Interviewer: The starting design is an 87-residue minibinder, and its target is a bacterial dipeptidyl-peptidase SH3 domain-containing protein from Novosphingobium.

The target sequence is: MTDLILPSLTTSHSLKGPAPKVDSHAHTRAVRGDVAHIRYAGQVFVSHYAVPMPKTVGAAGATLRTAGREDAEVIGTLAAGETFNLLDQAGGWGWGQQGEDGLVGYLPLTALEP

The starting binder is: SGELTEEEKKEDEEEVRVVIKMAEKKDYTIPEIKRRLRRISKRWKPRVFFNMELLLLTFENKVKKGEFDKEQLRRFKTFLYKMLKAR

The predicted pose of the binder on its target:
Amino acid sequence: MTDLILPSLTTSHSLKGPAPKVDSHAHTRAVRGDVAHIRYAGQVFVSHYAVPMPKTVGAAGATLRTAGREDAEVIGTLAAGETFNLLDQAGGWGWGQQGEDGLVGYLPLTALEP
Amino acid sequence: SGELTEEEKKEDEEEVRVVIKMAEKKDYTIPEIKRRLRRISKRWKPRVFFNMELLLLTFENKVKKGEFDKEQLRRFKTFLYKMLKAR
């Protein structure tokens, strides 16, 4: 079995820079039921270890939510041009992570550049 | 068409049941569990085979760290059966 280039980091991402007034550990763990970011291979059991696919947030920005529904609680927003690392998608919604260490949640796939 | 025969499906299901029983009884070695699951997963769809390899990495790490408790066993069992459905 030939291994791919796997993420080499499993460490905390809260030790760097100024401490803004955000809940720095809320909604930043890319583990969802049966799917996890591939960086969690070796740490958590899931049936699907997802390789992130980098996407660019479109000109209108995007609202990141706790579920793939328009009435779901808002986690935060993504600015146009930011990277959204897509981990899974269904029903017109993508689930993924802002950048490498940012907010994890759902947004409409139409908010991402093609 | 990546088809599994009915015999192969039954073999897969039986092997997973054996592995779960071995894990429940704490009657196994890490290489033995890996060998058994690799033998059946080699013929599965590539994506499911790949995820099995990562599940086995997780299993090995948790056992070696003394973290393979009853809850982790339950998750291991759950996701083995999900992989059987997806194969």

How does the binder sit?

Designer: The complexes are computer models, and every binding outcome is a prediction drawn from them, not a measurement. Binder helices 3 and 4 lie against a target loop running from Ala41 to Ser47. The target's Phe45 is surrounded by binder side chains, including Leu55, Phe59, Phe68, Arg75, Phe76 and Phe79. Binder Thr58, Asn61, Lys62 and Arg75 hydrogen-bond to the loop's backbone. Nearby, binder Phe50 and Leu54 cover target Ile38, while binder Asn51 bonds to the backbone of target Tyr49. Each mutant is compared with the template, the best design so far.

Interviewer: What does T58S do in helix 3?

Designer: Predicted affinity is about the same, so the template stays. Binder Thr58 hydrogen-bonds to the target's Gly42 backbone and to its Tyr49, and lies along the loop. Serine keeps those bonds and adds one to the backbone of target Val44, but has less close packing. Threonine's methyl group appears dispensable when the hydroxyl remains in place.

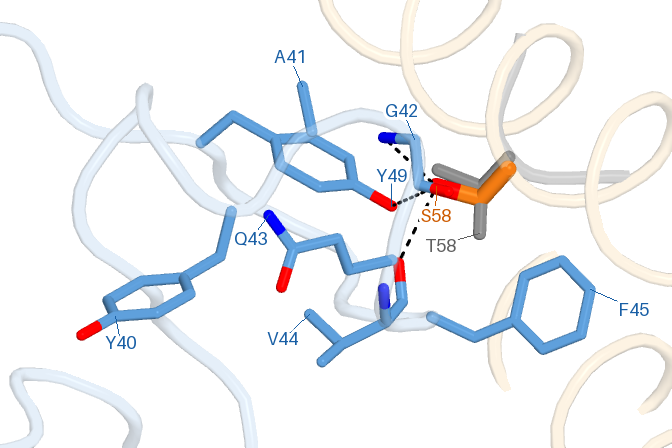
T58S beside target Gly42, Val44, Phe45 and Tyr49, with the old side chain gray, the new one orange and target residues blue. Dashes in these pictures mark polar contacts in a single prediction; some don't hold up in repeat predictions, and the text doesn't count them.

Interviewer: And N61L, a turn along that helix?

Designer: Predicted affinity falls sharply, and Asn61 is retained. The binder's asparagine touches target Gly42 and hydrogen-bonds to its backbone, whereas the leucine mutant cannot be placed reliably on the target. A plausible reading is that this exposed stretch of backbone prefers a polar neighbor.

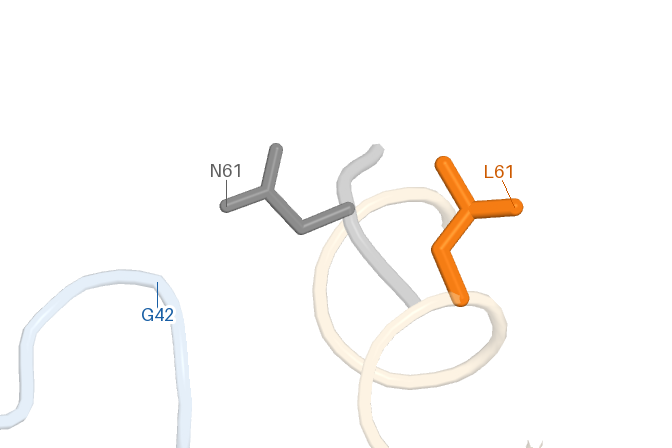
N61L near target Gly42, with the mutant laid onto the template's pose.

Interviewer: How does T58Y fare?

Designer: It is far inferior by the score and is set aside. The model finds no dependable arrangement to replace threonine's bonds to target Gly42 and Tyr49. Tyrosine also has a hydroxyl, but carries it at the end of a large ring, probably too far out for a site so close to the loop.

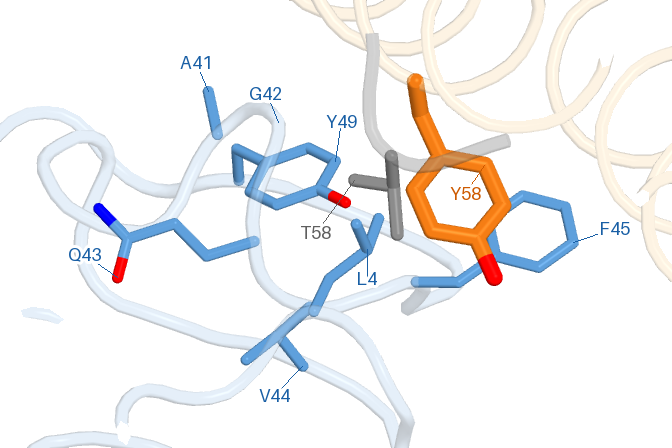
T58Y among target residues including Gly42, Phe45 and Tyr49.

Interviewer: What about R75L, in helix 4?

Designer: Predicted affinity rises, and this mutant becomes the template. Binder Arg75 rests against target Phe45 and hydrogen-bonds to its backbone. Leucine gives up the bond but keeps the packing, and binder Gln72 now touches the same phenylalanine. A compact nonpolar side chain may suit the ring's hydrophobic surroundings better than a long, charged one.

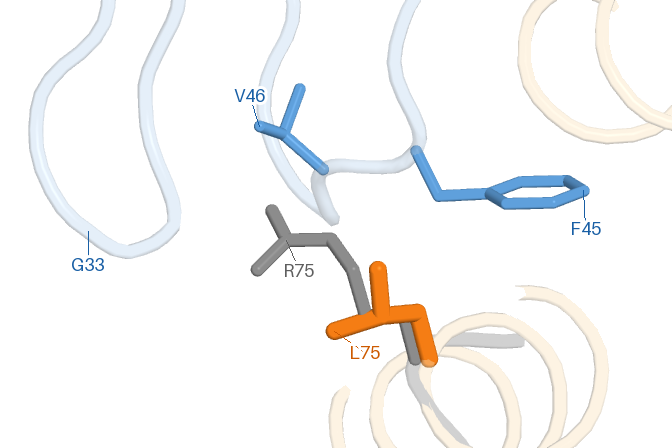
R75L with target Gly33, Phe45 and Val46.

Interviewer: What happens with F79A and K82R together?

Designer: The pair is predicted to be helpful, and both mutations join Leu75 in the template. In helix 4, Phe79 contacts target Asp34, Phe45, Val46 and Ser47; alanine keeps only the valine and serine. Binder Lys82 forms a salt bridge with target Asp34, while arginine lies against target Asp34 and Ser47 and bonds to the backbone of target Gly33. Binder Asn61 also loses some contact with target Gly42. Relief of crowding or the new bond could explain the gain, but this mutant cannot separate them.

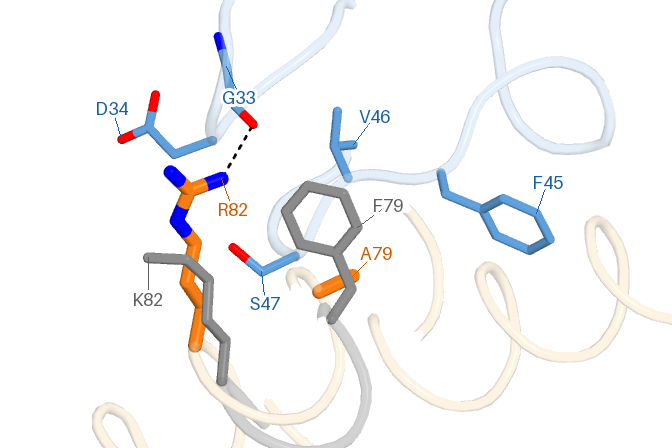
F79A and K82R with target Gly33, Asp34, Phe45, Val46 and Ser47.

Interviewer: And L55F combined with K62I?

Designer: They are predicted to be harmless but bring no gain, so neither is kept. Both helix 3 positions still touch target Phe45. Isoleucine lacks lysine's bond to the backbone of target Gln43, while binder Asn51 gains one to the backbone of target Ser47. The changes may each be minor, or they may offset one another.

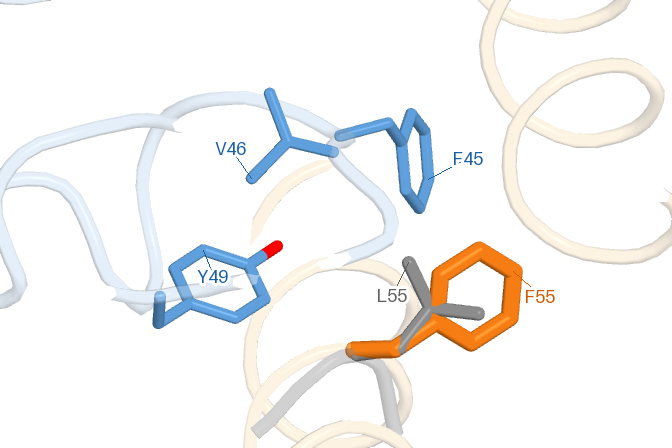
L55F beside target Phe45, Val46 and Tyr49.

Interviewer: What is the prediction for Q72M?

Designer: Predicted affinity is much lower, so the template keeps glutamine. Binder Gln72, in helix 4, only grazes target Phe45, yet with methionine there the complex has no convincing arrangement. So light a contact does not explain so large a loss.

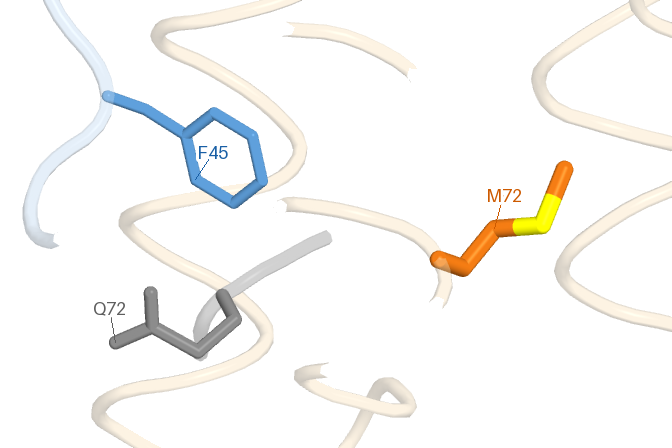
Q72M near target Phe45, with the mutant superimposed on the template's pose.

Interviewer: R82K restores the earlier lysine. What follows?

Designer: Predicted affinity holds about level, and Arg82 stays. Lysine gives up arginine's contacts with target Gly33 and Ser47, but restores the salt bridge to target Asp34. Either positive side chain seems to suit this acidic neighbor. This mutant also isolates F79A, suggesting that the smaller residue at binder position 79 supplies most of that pair's gain.

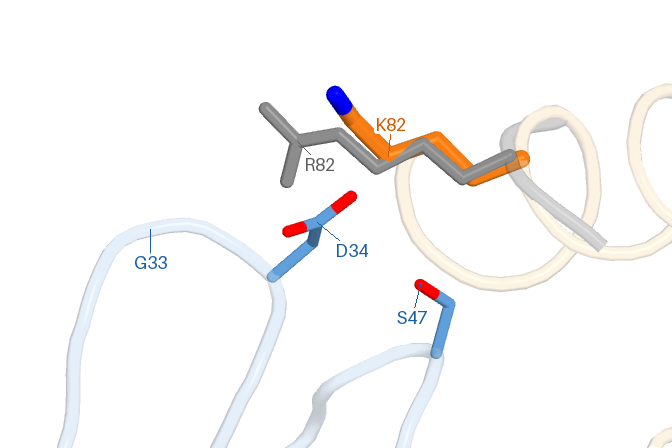
R82K with target Gly33, Asp34 and Ser47.

Interviewer: How does T58I compare?

Designer: It is predicted to be very harmful and is dropped. Isoleucine branches like threonine but has no hydroxyl to offer target Gly42 or Tyr49, and the binder's placement becomes uncertain. Taken with serine and tyrosine, this suggests that binder position 58 needs both small size and a hydroxyl.

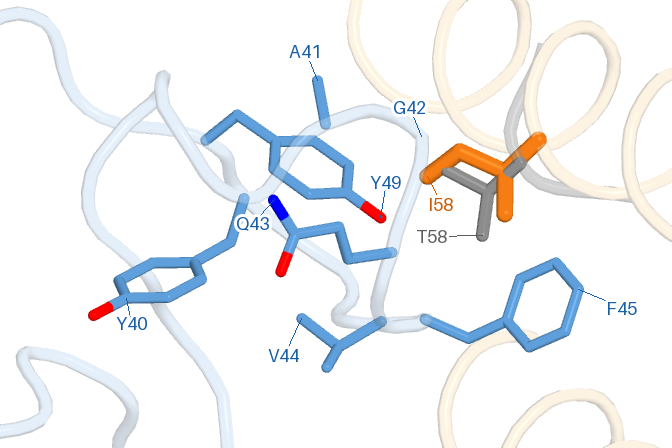
T58I beside target residues Tyr40 through Phe45 and Tyr49.

Interviewer: What does L57M change?

Designer: It roughly ties with the template by the score, so leucine remains. In the template, Leu57 of helix 3 touches target Gly42. Methionine touches target Ala41 instead, and binder Lys62 gains packing against target Gln43. Either nonpolar side chain seems able to cover these small loop residues.

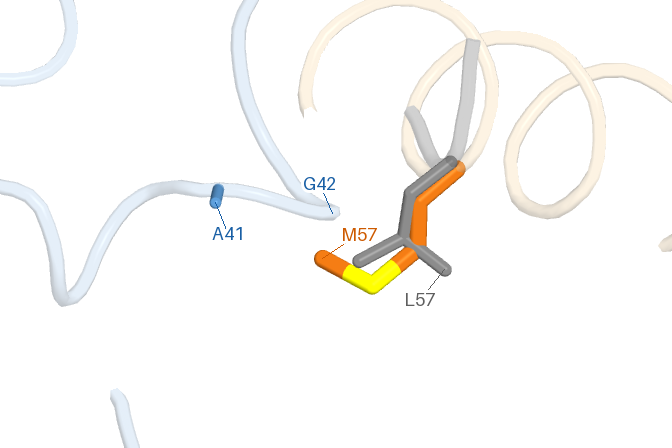
L57M next to target Ala41 and Gly42.

Interviewer: What about L55G with F76H?

Designer: Predicted affinity falls steeply, and the pair is discarded. Binder Leu55 and Phe76 meet target Phe45 from different helices, and the mutant has no trustworthy docked position. Glycine removes a side chain and tends to loosen a helix, while histidine brings polarity into a hydrophobic cluster. Either or both could be responsible.

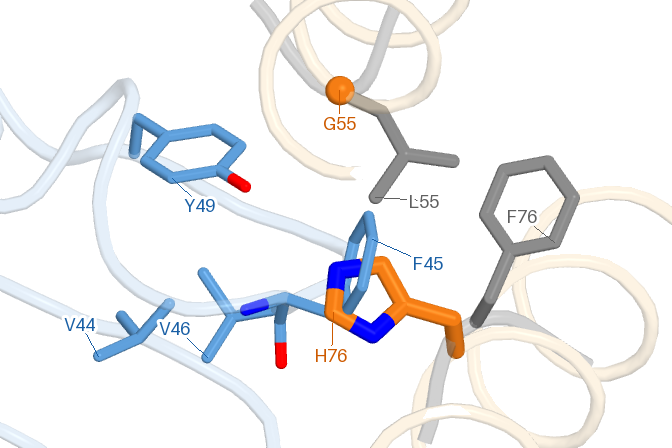
L55G and F76H near target Val44, Phe45, Val46 and Tyr49, with the mutant laid onto the template's pose.

Interviewer: And L55M with F59E?

Designer: This mutant is far inferior by the score, leaving the template unchanged. Binder Leu55 and Phe59 both press against target Phe45, but neither replacement holds a consistent target contact. The binder shifts, and its Arg82 loses packing against target Asp34. A negative charge beside the aromatic ring is a likely cost, although methionine's share is not isolated.

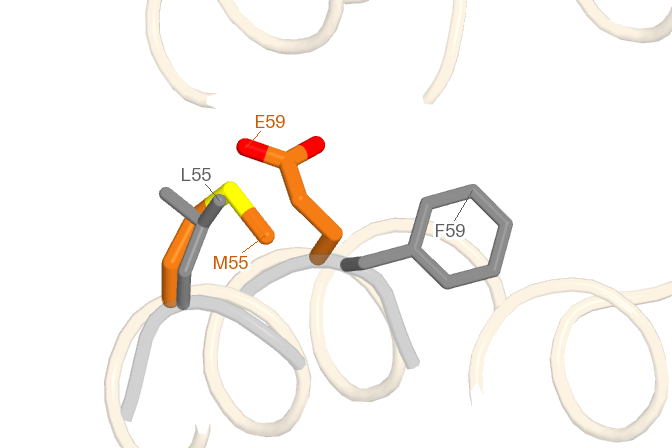
L55M and F59E, with the old binder laid onto the new pose.

Interviewer: How do A79S and M83N do together?

Designer: Predicted affinity is lower, so neither carries forward. Binder Ala79 rests against target Val46 and Ser47, and binder Met83 against that same serine. The replacements trade this packing for backbone hydrogen bonds. Binder Asn51 makes a similar trade at target Ser47, while binder Thr58 loses target Gln43 and binder Arg82 loses target Gly33. Polar groups must shed water to bond at an interface, so the new bonds may not repay the lost contacts.

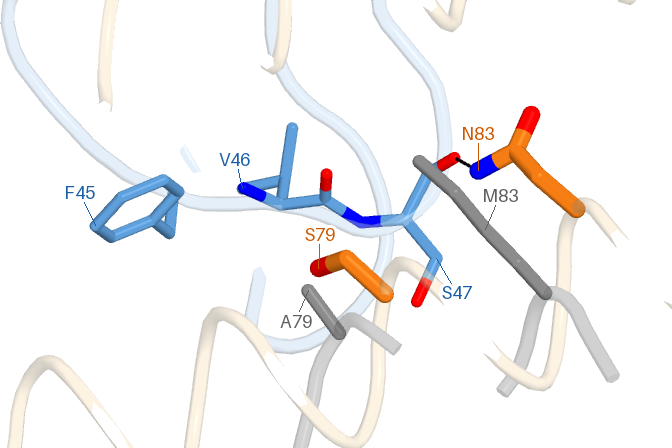
A79S and M83N beside target Phe45, Val46 and Ser47.

Interviewer: What if T58I is paired with M83L?

Designer: The combination is predicted to be strongly harmful and is not kept. In the template, Thr58 bonds to target Gly42 and Tyr49, and Met83 touches target Ser47; the mutant yields no reliable complex. T58I alone already causes a large predicted loss, so all this shows about M83L is that it offers no rescue.

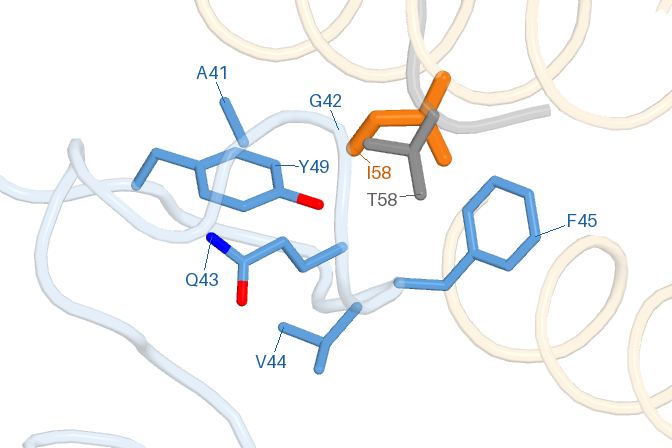
T58I with target residues Ala41 through Phe45 and Tyr49.

Interviewer: What comes of F50M with A79D?

Designer: Predicted affinity is far lower, and the template stands. The binder adopts a different pose. Its Phe50 covers target Ile38 in the template, but methionine finds no lasting partner. Aspartate at binder position 79 leaves target Val46 and Ser47 for target Val51, touching it and bonding to its backbone. Lost aromatic packing, a charge in a tight space, or both may displace the binder.

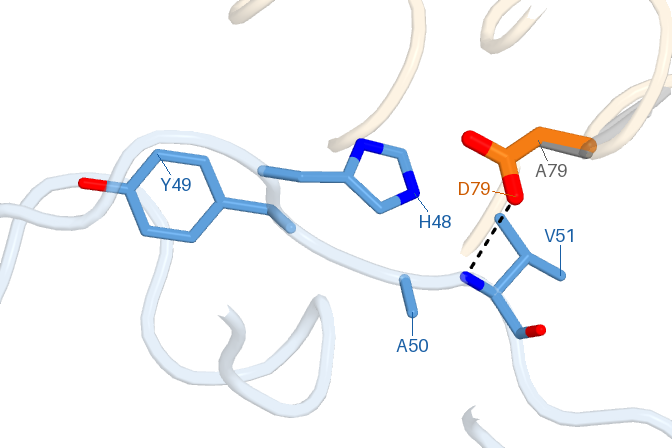
A79D near target His48, Tyr49, Ala50 and Val51, with the old binder laid onto the new pose.

Interviewer: And N61Q together with Q72D?

Designer: Predicted affinity is essentially unchanged, and the pair is not adopted. Binder Gln61 only brushes target Gly42, without asparagine's backbone bond, and binder Leu57 loses its contact there. Binder Asp72 sits against target Phe45 more fully than glutamine does. Unless the mutations compensate for each other, polarity at position 61 may matter more than that particular bond.

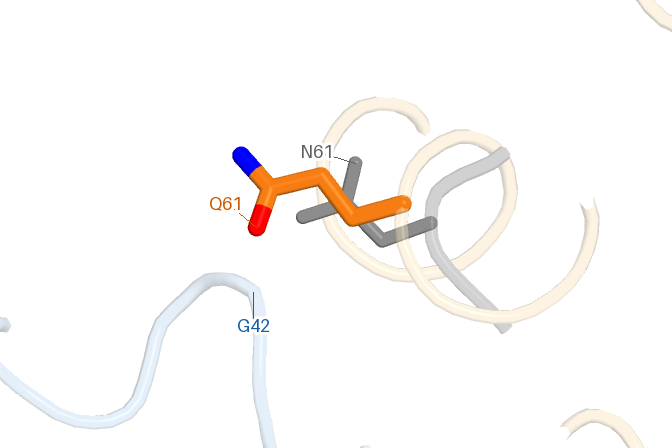
N61Q beside target Gly42.

Interviewer: What does L55H do?

Designer: Predicted affinity falls a long way, so leucine stays. Histidine keeps leucine's contact with target Phe45, reaches target Tyr49 and bonds to the backbone of target Val46 and Ser47. Binder Asn51 gains a bond to target His48 but loses packing against it and target Ser47, and binder Thr58 loses target Gln43. Since phenylalanine is tolerated here alongside K62I, burying a polar ring seems a likelier problem than size.

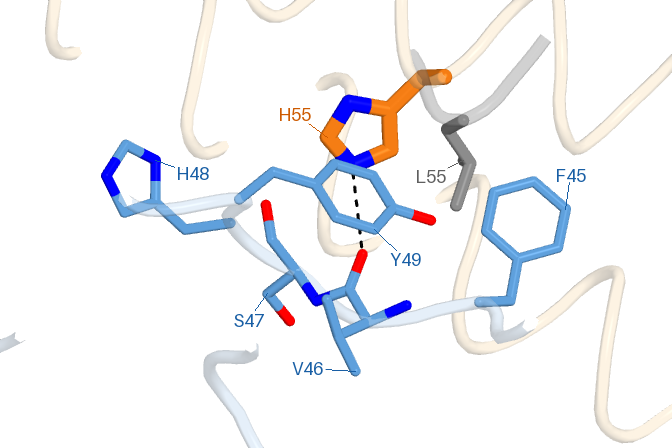
L55H among target Phe45, Val46, Ser47, His48 and Tyr49.

Interviewer: Which design is best overall?

Designer: The template carrying R75L, F79A and K82R. Its predicted affinity is far higher than the starting design's, and its interface is modeled with confidence.

Its sequence is: SGELTEEEKKEDEEEVRVVIKMAEKKDYTIPEIKRRLRRISKRWKPRVFFNMELLLLTFENKVKKGEFDKEQLRLFKTALYRMLKAR

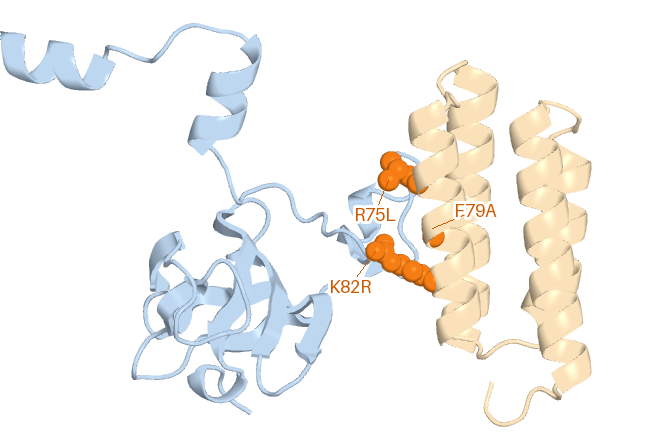
The whole final complex, with the target pale blue, the binder pale orange and the side chains changed by R75L, F79A and K82R as orange spheres.

Interviewer: What does this target want from a binder?

Designer: The predictions favor a hydrophobic pocket for target Phe45, built from binder Leu55, Phe59, Phe68, Leu75 and Phe76, with binder Phe50 and Leu54 covering target Ile38. Beside target Gly42, they favor threonine or serine at binder position 58 and a polar amide at 61. Binder Asn51 supplies a backbone bond at target Tyr49. Along binder helix 4, they favor a small alanine at 79, accept arginine or lysine at 82 facing target Asp34, and retain methionine at 83 against target Ser47.

They disfavor tyrosine or isoleucine at binder position 58, leucine at 61, histidine at 55 and, for unclear reasons, methionine at 72. Glycine at 55 and polar or charged residues at 59, 76, 79 and 83 also look risky, though that evidence comes from paired mutations. In these models, extra hydrogen bonds tend not to make up for lost nonpolar packing.